# A minibinder against AGAP011011-PA, residue by residue

The starting design is an 86-residue minibinder that lays its first helix and first strand against AGAP011011-PA, from the gambiae species complex. All structures and binding effects here are computed, and it would take experiments to confirm them.

Target sequence: MQLYQGCLFLLFGVWWISFVTSDMRLYPIVTHYDIQANQKYGNCSIQELGEVEWNKTYVIELQIYRTLQDLKAYFSLSVRALDGLIKNSLLSRWIDGCEFVRQPYRERLMKTFYDTVQKNSKIPRCPLKPGDIMILNITPSALPIPVLIPETDFLIEAKTYTRARTELILETHWEGSLMRPEKIKKGGRRKTQ

Starting binder: MTREELRDELEFLFEAFQAAAEEAAGSGKSIRNVIQHDGKTLIIDQDGLRVLDADGEVLLDIDLDPDENYEEQLLANIDEIIDVLQ

Modelled complex:
């Protein structure tokens, strides 16, 4: 009798902990994106997969036209400030793109996001050659977003440049909202610009 | 959230703030992180750190030296920050 009650108490405690932690996640809901490749260096396309706004997958294909010995990547995540403007930079980083793919562990902040993205992606090693195809498979709901960040609107910029940062190769802009499950259940964000 | 879990989350965000501050130093951008926990708000910018309660009253107010490493300064205060966030 007491063993059964002790087991039920433990199961209830585990269930409650699992339920609470699942409800604290932030889901990035992308409302707008723009992706452009410099035609001198390559061509890009993007495909949306999935019907659920909070669990979409974006597949980006970049076809390389020229040999690229090295790349500089810029990543920026900004959120809405207390004054209502989207200007607070939570993360901003220049990365040696080729070195990062070779040794991701040297960029601890970006490695956690890269590990999630690379699982279903095809990322060629440098030097990139004409005819190489890069495939980035991004599921925003799978990204490890810190739970302490409040629900807010975001802007992500991800840009890739030649080694001297003189020519842009690929530019991406992503806009949306970070929402918790409760807000998603109340109707989700409709597309507004 | 346990104290250790809160510490891990804060350490990640402090490292991110330092990285953003390094990039902002080259461009003149202002940076500000807003973090929420248990009804309290932690605000970090290049001048300092504040923790506000749910009514907006200041629970903690620490100056940050822009000539020193931000991550080291934030980590040096992390136990006090956790104490007021919990």
């Amino acid at each position: 009798m007491q063993l059964y009650q002790g087991c039920l108490f433990l199961l209830f405690g585990v269930w409650w902990i699992s339920f609470v932690t699942s409800d604290m996640r932030l889901y990035p809901i992308v409302t707008h994106y723009d992706i452009q490749a410099n035609q001198k260096y390559g061509n890009c396309s993007i495909q949306e997969l999935g019907e659920v706004e909070w669990n979409k997958t974006y597949v980006i294909e970049l076809q390389i036209y020229r040999t690229l010995q090295d790349l500089k990547a810029y990543f920026s995540l900004s959120v809405r400030a207390l004054d209502g403007l989207i200007k607070n930079s939570l993360l901003s980083r220049w990365i040696d793109g080729c070195e990062f793919v070779r040794q991701p562990y040297r960029e601890r902040l970006m490695k956690t996001f890269y590990d999630t993205v690379q699982k279903n992606s095809k990322i060629p090693r440098c030097p990139l050659k004409p005819g190489d195809i890069m495939i980035l498979n991004i599921t925003p709901s799978a990204l490890p977003i810190p739970v302490l960040i409040p629900e807010t609107d975001f802007l992500i910029e991800a840009k890739t440049y030649t080694r001297a940062r003189t020519e842009l190769i690929l530019e991406t802009h992503w806009e949306g909202s970070l929402m918790r499950p409760e807000k998603i259940k109340k109707g989700g964000r409709r597309k507004t610009q | 959230m346990t104290r250790e879990e809160l510490r891990d989350e804060l350490e990640f965000l402090f490292e991110a703030f330092q990285a953003a501050a390094e990039e902002a130093a080259g461009s003149g951008k202002s940076i500000r992180n807003v973090i929420q926990h248990d009804g309290k708000t932690l605000i970090i910018d290049q001048d300092g750190l504040r923790v506000l309660d749910a009514d907006g009253e200041v629970l903690l107010d620490i100056d940050l030296d822009p000539d020193e490493n931000y991550e080291e300064q934030l980590l040096a205060n992390i136990d006090e920050i956790i104490d007021v966030l919990q």

The binder gathers around L148 in the target's P146–P150 loop, touching it with M1, L6, E9, L10, L13, I35 and H37, while binder Q36 pairs with its backbone. Farther along the binder helix, F12, E15 and A16 cover L109 on a target helix, and E22 and E23 reach the target strand around R93. Binder R32 and N33 meet that strand at N88 and L90.

Each trial is made from, and compared with, the best design so far, which we call the reference.

## Around the target loop and its flanks

Trial 1 makes E9M+E15A+E22R+N33H, and predicted binding goes down. In the reference, binder E9 hydrogen-bonds to the backbone of target V147, E15 and E22 form salt bridges with target R108 and R93, and N33 rests on target L90. The mutations remove those carboxylates and put a positive charge near R93. Any of this could hurt, but the variant has no dependable pose and the effects cannot be separated.

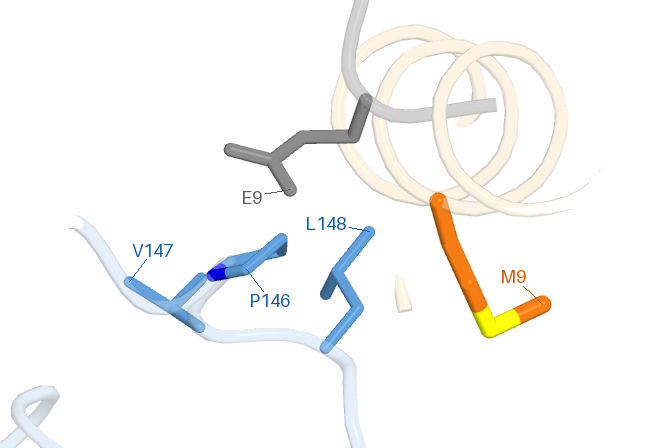
Binder mutation E9M beside target P146, V147 and L148, with the old side chain gray, the new one orange and target residues blue. Each close-up shows one of several predicted models, with close polar atoms joined by dashes; the discussion ignores those that don't recur across predictions.

The L10A+F17L+I31M+R32N variant of trial 2 is predicted to bind less tightly than the reference. Binder L10 lies against target L148 and R32 makes a backbone hydrogen bond to target N88, whereas F17 and I31 only graze target L90 and S89. Alanine at 10 may leave L148 less well enclosed, though with no reliable placement that is just one candidate.

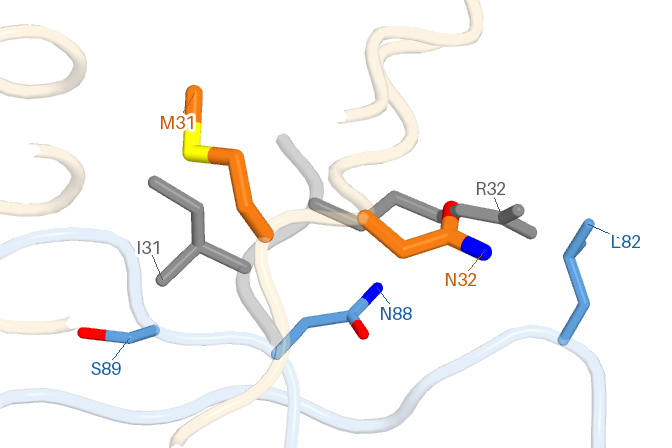
Binder mutations R32N and I31M with target L82, N88 and S89.

What I35R+Q36M does in trial 3 is reduce predicted binding. Binder I35 belongs to the nonpolar wall around target L148, and Q36 leans on target P150 alongside its backbone pairing. Methionine could in principle keep a main-chain hydrogen bond, so the charged arginine looks more suspect, but the new contacts are unresolved and neither mutation is tested alone.

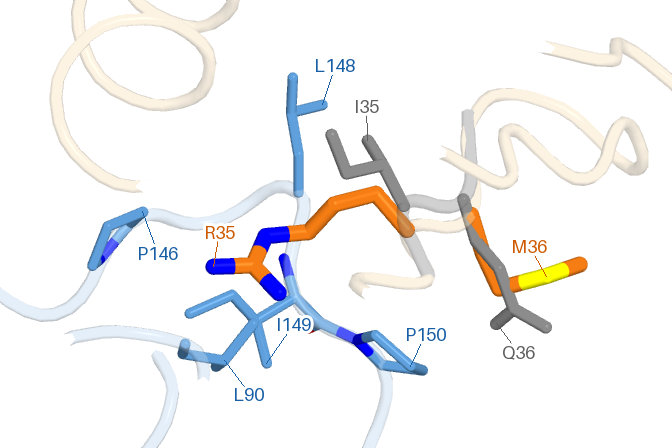
Binder mutations Q36M and I35R, laid onto the earlier design's pose, with target L90, P146 and L148–P150.

With E15Q+N33G in trial 4, the computed effect on binding is downward. Glutamine cannot keep binder E15's salt bridge to target R108, and glycine removes the side chain that N33 sets against target L90. Glycine also tends to loosen a strand. The model is too uncertain about the pose to tell us which matters.

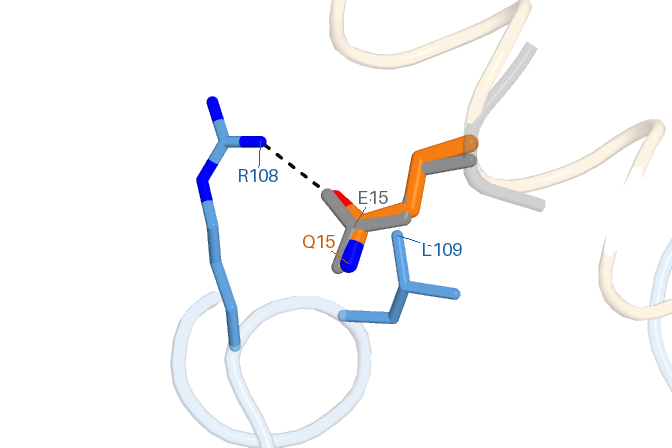
Binder mutation E15Q with target R108 and L109.

Trial 5's E23R+R32K variant is expected to bind more weakly than the reference. Binder E23 lies across target S92 and R93 and hydrogen-bonds to the backbone of W94. Arginine there would bring a long cation close to R93, while lysine at 32 conserves the charge beside target N88. Repulsion or crowding is plausible, although there is no trustworthy pose to show it.

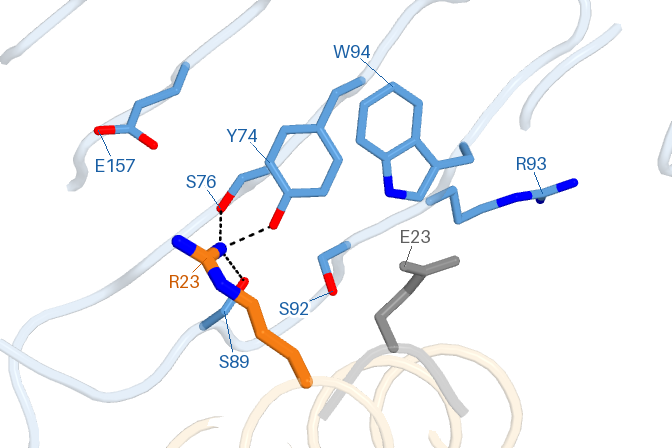
Binder mutation E23R with target residues including Y74, S92, R93 and W94.

In trial 6, E9I alone lowers predicted binding. Binder E9 runs along target V147 and L148 and hydrogen-bonds to the V147 backbone. The variant cannot be placed with confidence, but isoleucine is shorter, branched near the backbone and has no polar tip, which suggests that this position needs reach, hydrogen bonding or both.

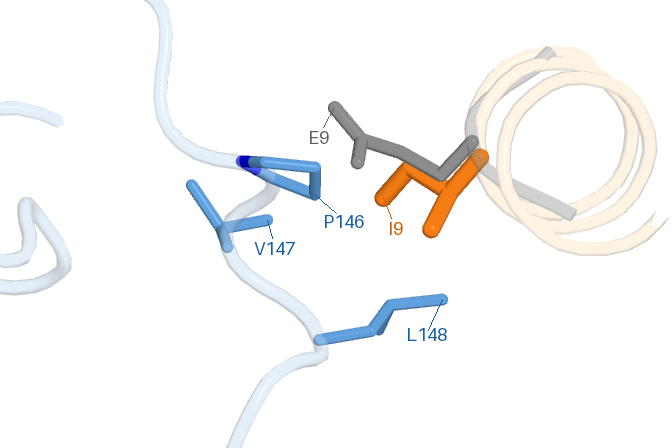
Binder mutation E9I, laid onto the earlier design's pose, with target P146, V147 and L148.

## Along the target strand

For L13M+A19I in trial 7, predicted binding moves in neither direction to speak of, and the reference stays. Binder L13 touches target P146 and L148, while A19 only brushes target S92, R93 and L109. Methionine may be a passable substitute for leucine, with isoleucine adding little, or their effects may cancel. The uncertain pose leaves both readings open.

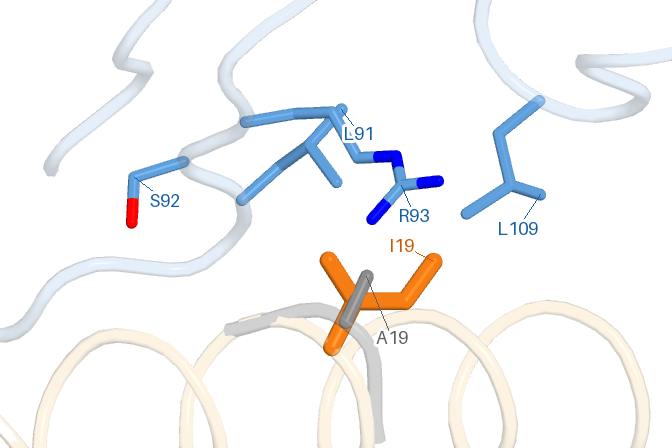
Binder mutation A19I with target L91, S92, R93 and L109.

The E23Q+R32F variant in trial 8 is predicted to hold the target less well than the reference. Glutamine keeps the shape of binder E23 next to target R93 but drops its charge, and phenylalanine replaces a flexible cation with a ring beside the polar target N88. With no settled geometry for the variant, we cannot assign the loss to either.

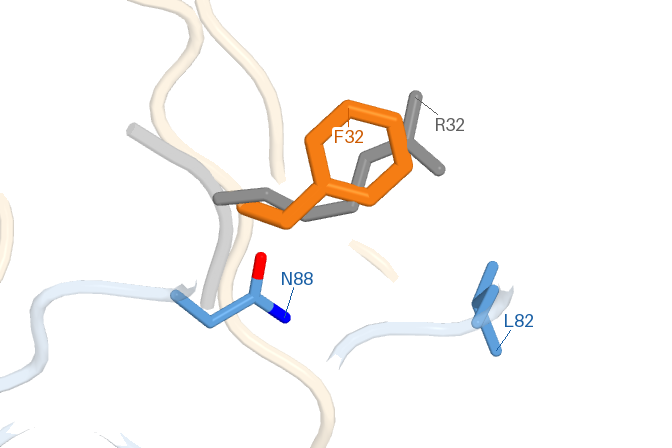
Binder mutation R32F with target L82 and N88.

Trial 9 takes R32K by itself, which leaves predicted binding about where it was, so the reference is unchanged. Binder R32 bonds to target N88 through the backbone, which may make the exact side chain less important, though the lysine's contacts are undetermined. This result points to E23R as the likely liability in trial 5.

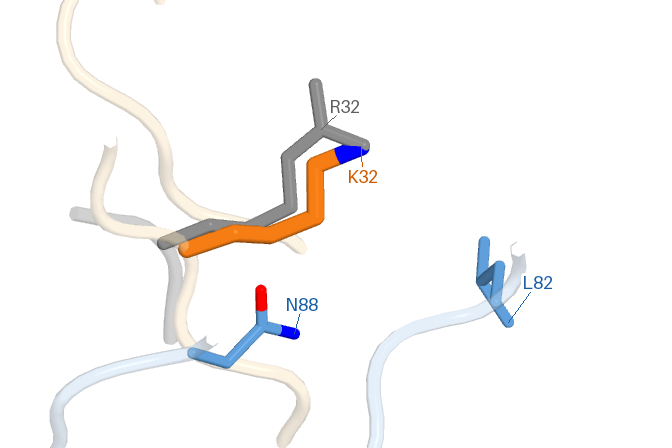
Binder mutation R32K with target L82 and N88.

Trial 10 pairs M1F+E23F, and computed binding falls. Binder M1 sits against target L148, and E23 against target S92–W94. Rigid aromatic rings may fit less easily than the flexible chains they replace, but the model gives no firm pose to locate the problem.

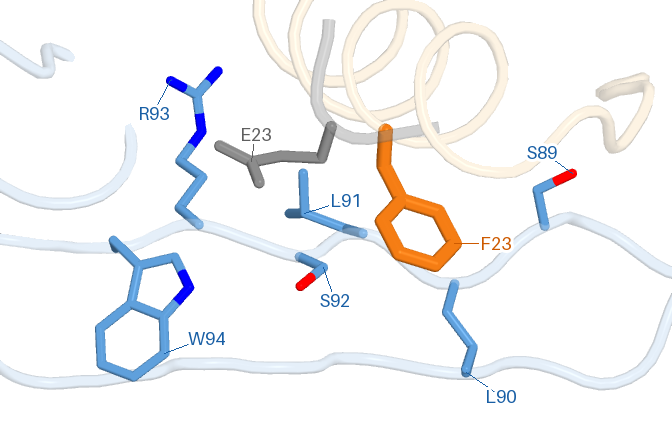
Binder mutation E23F with the target strand from S89 to W94.

## The binder's first strand

The I35L variant of trial 11 is predicted to bind far more tightly than the reference, and it replaces the starting design in that role. Binder I35 touches target L148, whereas L35 reaches both L148 and I149. Elsewhere, binder M1, E9 and F12 gain packing on target V147, P146 and F113 respectively, while binder R32, V34 and H37 lose theirs on target N88, L82 and L148.

Leucine and isoleucine are isomers, so the difference is one of shape. Moving the branch one carbon outward probably lets the target loop seat better between the binder's strand and helix.

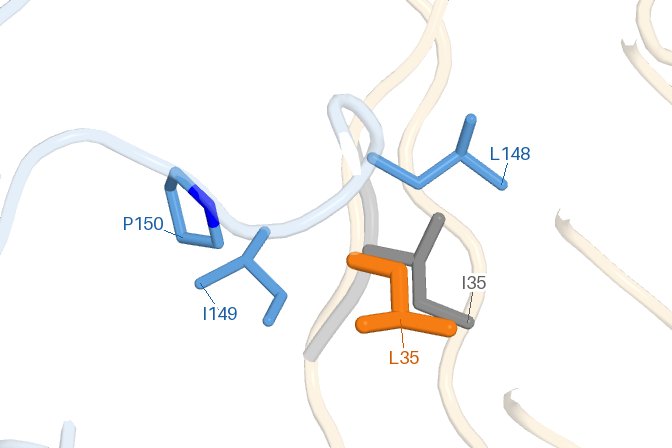
Binder mutation I35L with target L148, I149 and P150.

What N33V does in trial 12 is cut predicted binding sharply. Binder N33 rests on target L90, and valine, being nonpolar and comfortable in strands, would seem a natural partner for a leucine. Yet the variant has no convincing pose. Asparagine's shape or polar amide may matter, but the L90 contact does not explain so large a loss.

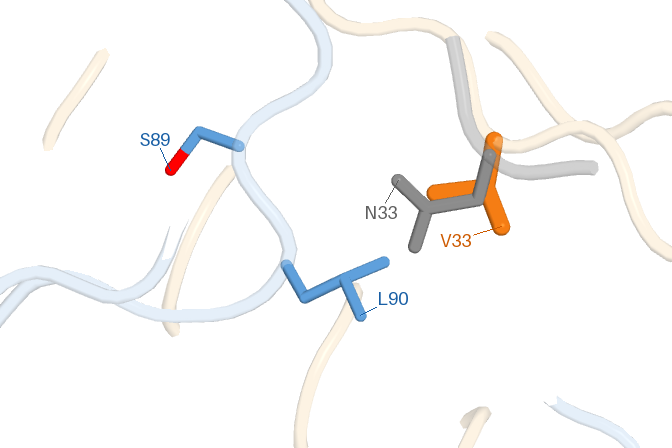
Binder mutation N33V with target S89 and L90.

## The binder helix across the target's strand and loop

With E23V+R32K in trial 13, predicted binding rises, and both mutations join I35L in the reference. In the I35L design, binder E23 packs only against target S92, and valine keeps that contact. Binder K32 just skims target N88, without the earlier backbone hydrogen bond, while binder E22 regains the salt bridge to target R93 seen at the start.

Since R32K made little difference alone, valine is the likelier contributor, although that test preceded I35L. A compact nonpolar side chain may simply sit well against this part of the strand.

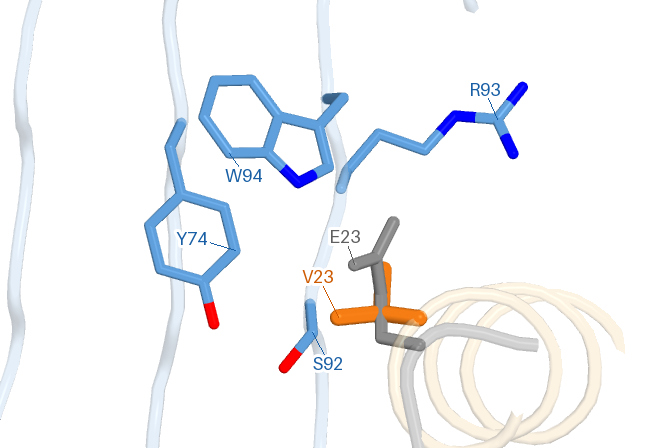
Binder mutation E23V with target Y74, S92, R93 and W94.

Trial 14's L13F+A21V+V23N+L35F variant is expected to bind less strongly than the reference and is not kept. Binder F13 adds target I149 to its contacts, while F35 trades I149 for target L90. Binder N23 hydrogen-bonds to target S92, and position 21 makes no lasting contact before or after.

The whole pose shifts. Binder D8 gains a salt bridge to target R108, and binder E9 a hydrogen bond to the target L148 backbone, but binder M1 leaves L148 and binder F12 exchanges target F113 and P146 for L91. The larger rings may overfill the space around the loop, in which case the new polar bonds do not make up for the poorer fit.

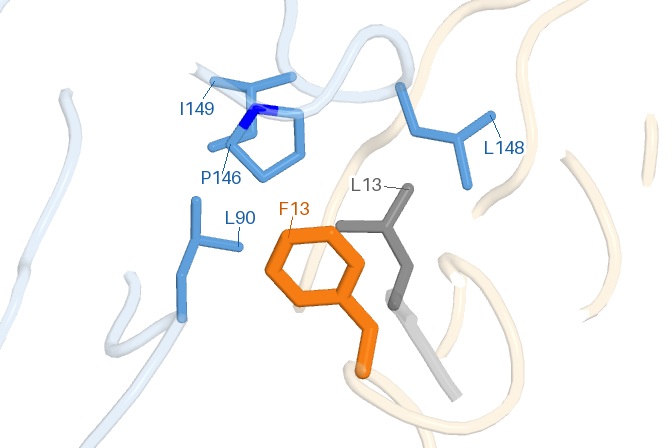
Binder mutation L13F with target L90, P146, L148 and I149.

In trial 15, E9I+L10Y+E22R+I31L greatly reduces predicted binding, and no reliable pose emerges. Binder E9I was already unfavorable alone, tyrosine at 10 may crowd target L148, and E22R turns the salt-bridge partner of target R93 into a like charge. Binder I31 has only a glancing contact with target S89 to lose. How the damage divides among them is unknown.

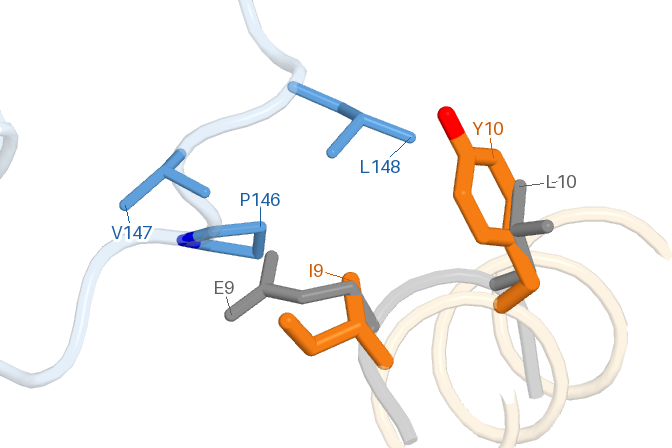
Binder mutations E9I and L10Y, laid onto the earlier design's pose, with target P146, V147 and L148.

Trial 16 makes E9Q+A19S+A20S+A21V, and predicted binding goes up, so this variant becomes the reference. Binder A19 and A20 scarcely reach the target strand, but S19 hydrogen-bonds to target R93 and the S92 backbone, and S20 to the backbone of target L91 and S92. Binder Q9 keeps the hydrogen bond to target V147, though it no longer packs on that residue, and V21 has no steady target contact. Binder A16 and V23 gain packing on target L91 and W94 respectively, while binder E22 loses its salt bridge.

Small hydroxyl groups can satisfy a strand's exposed backbone without pushing the helix away. That is an appealing explanation, but no variant isolates the serines.

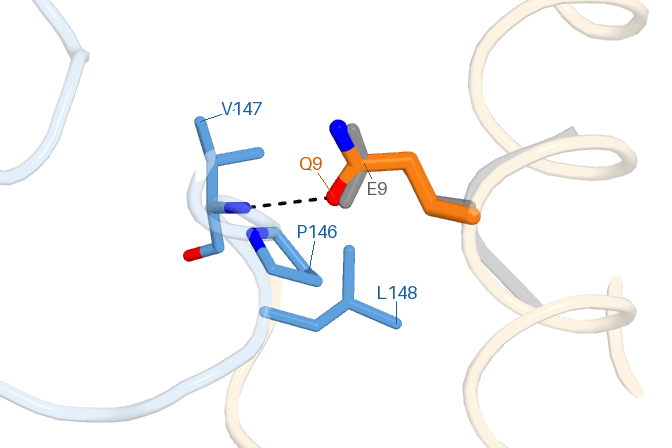
Binder mutation E9Q with target P146, V147 and L148.

## The interface as a whole

The best design is that of trial 16, carrying E9Q+A19S+A20S+A21V+E23V+R32K+I35L. It is predicted to bind far better than the start, with a confidently modelled interface.

Final binder: MTREELRDQLEFLFEAFQSSVEVAAGSGKSIKNVLQHDGKTLIIDQDGLRVLDADGEVLLDIDLDPDENYEEQLLANIDEIIDVLQ

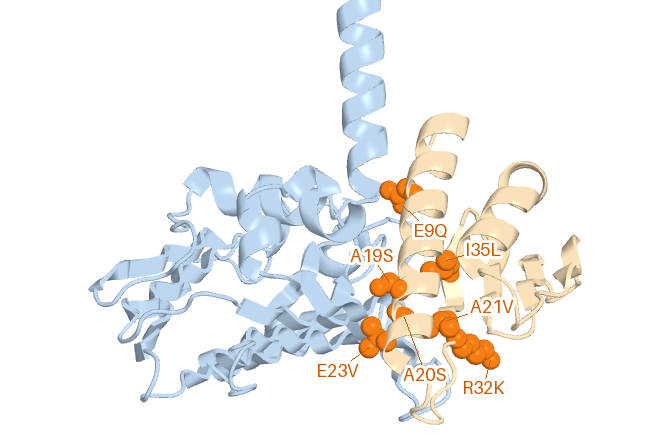
The whole final complex, with the target pale blue, the binder pale orange and side chains that differ from the start as orange spheres.

The predictions favor a closely fitted aliphatic pocket for target L148 and I149, built from binder M1, L6, L10, L13 and L35, with the clearest evidence for leucine at 35. The target loop is also held by binder Q36's backbone and a long polar side chain, glutamate or glutamine, at binder position 9. Binder F12, E15 and A16 cover target L109. Along the target strand, the favored binder keeps asparagine at 33 and, on the evidence of combined mutations, has serines at 19 and 20 and valine at 23. Neither starting salt bridge persists in the final model.

The predictions argue against isoleucine at binder position 9 and valine at 33. Less directly, they disfavor aromatic rings around target L148, a charge at binder position 35, and arginine at binder positions 22 or 23, facing target R93.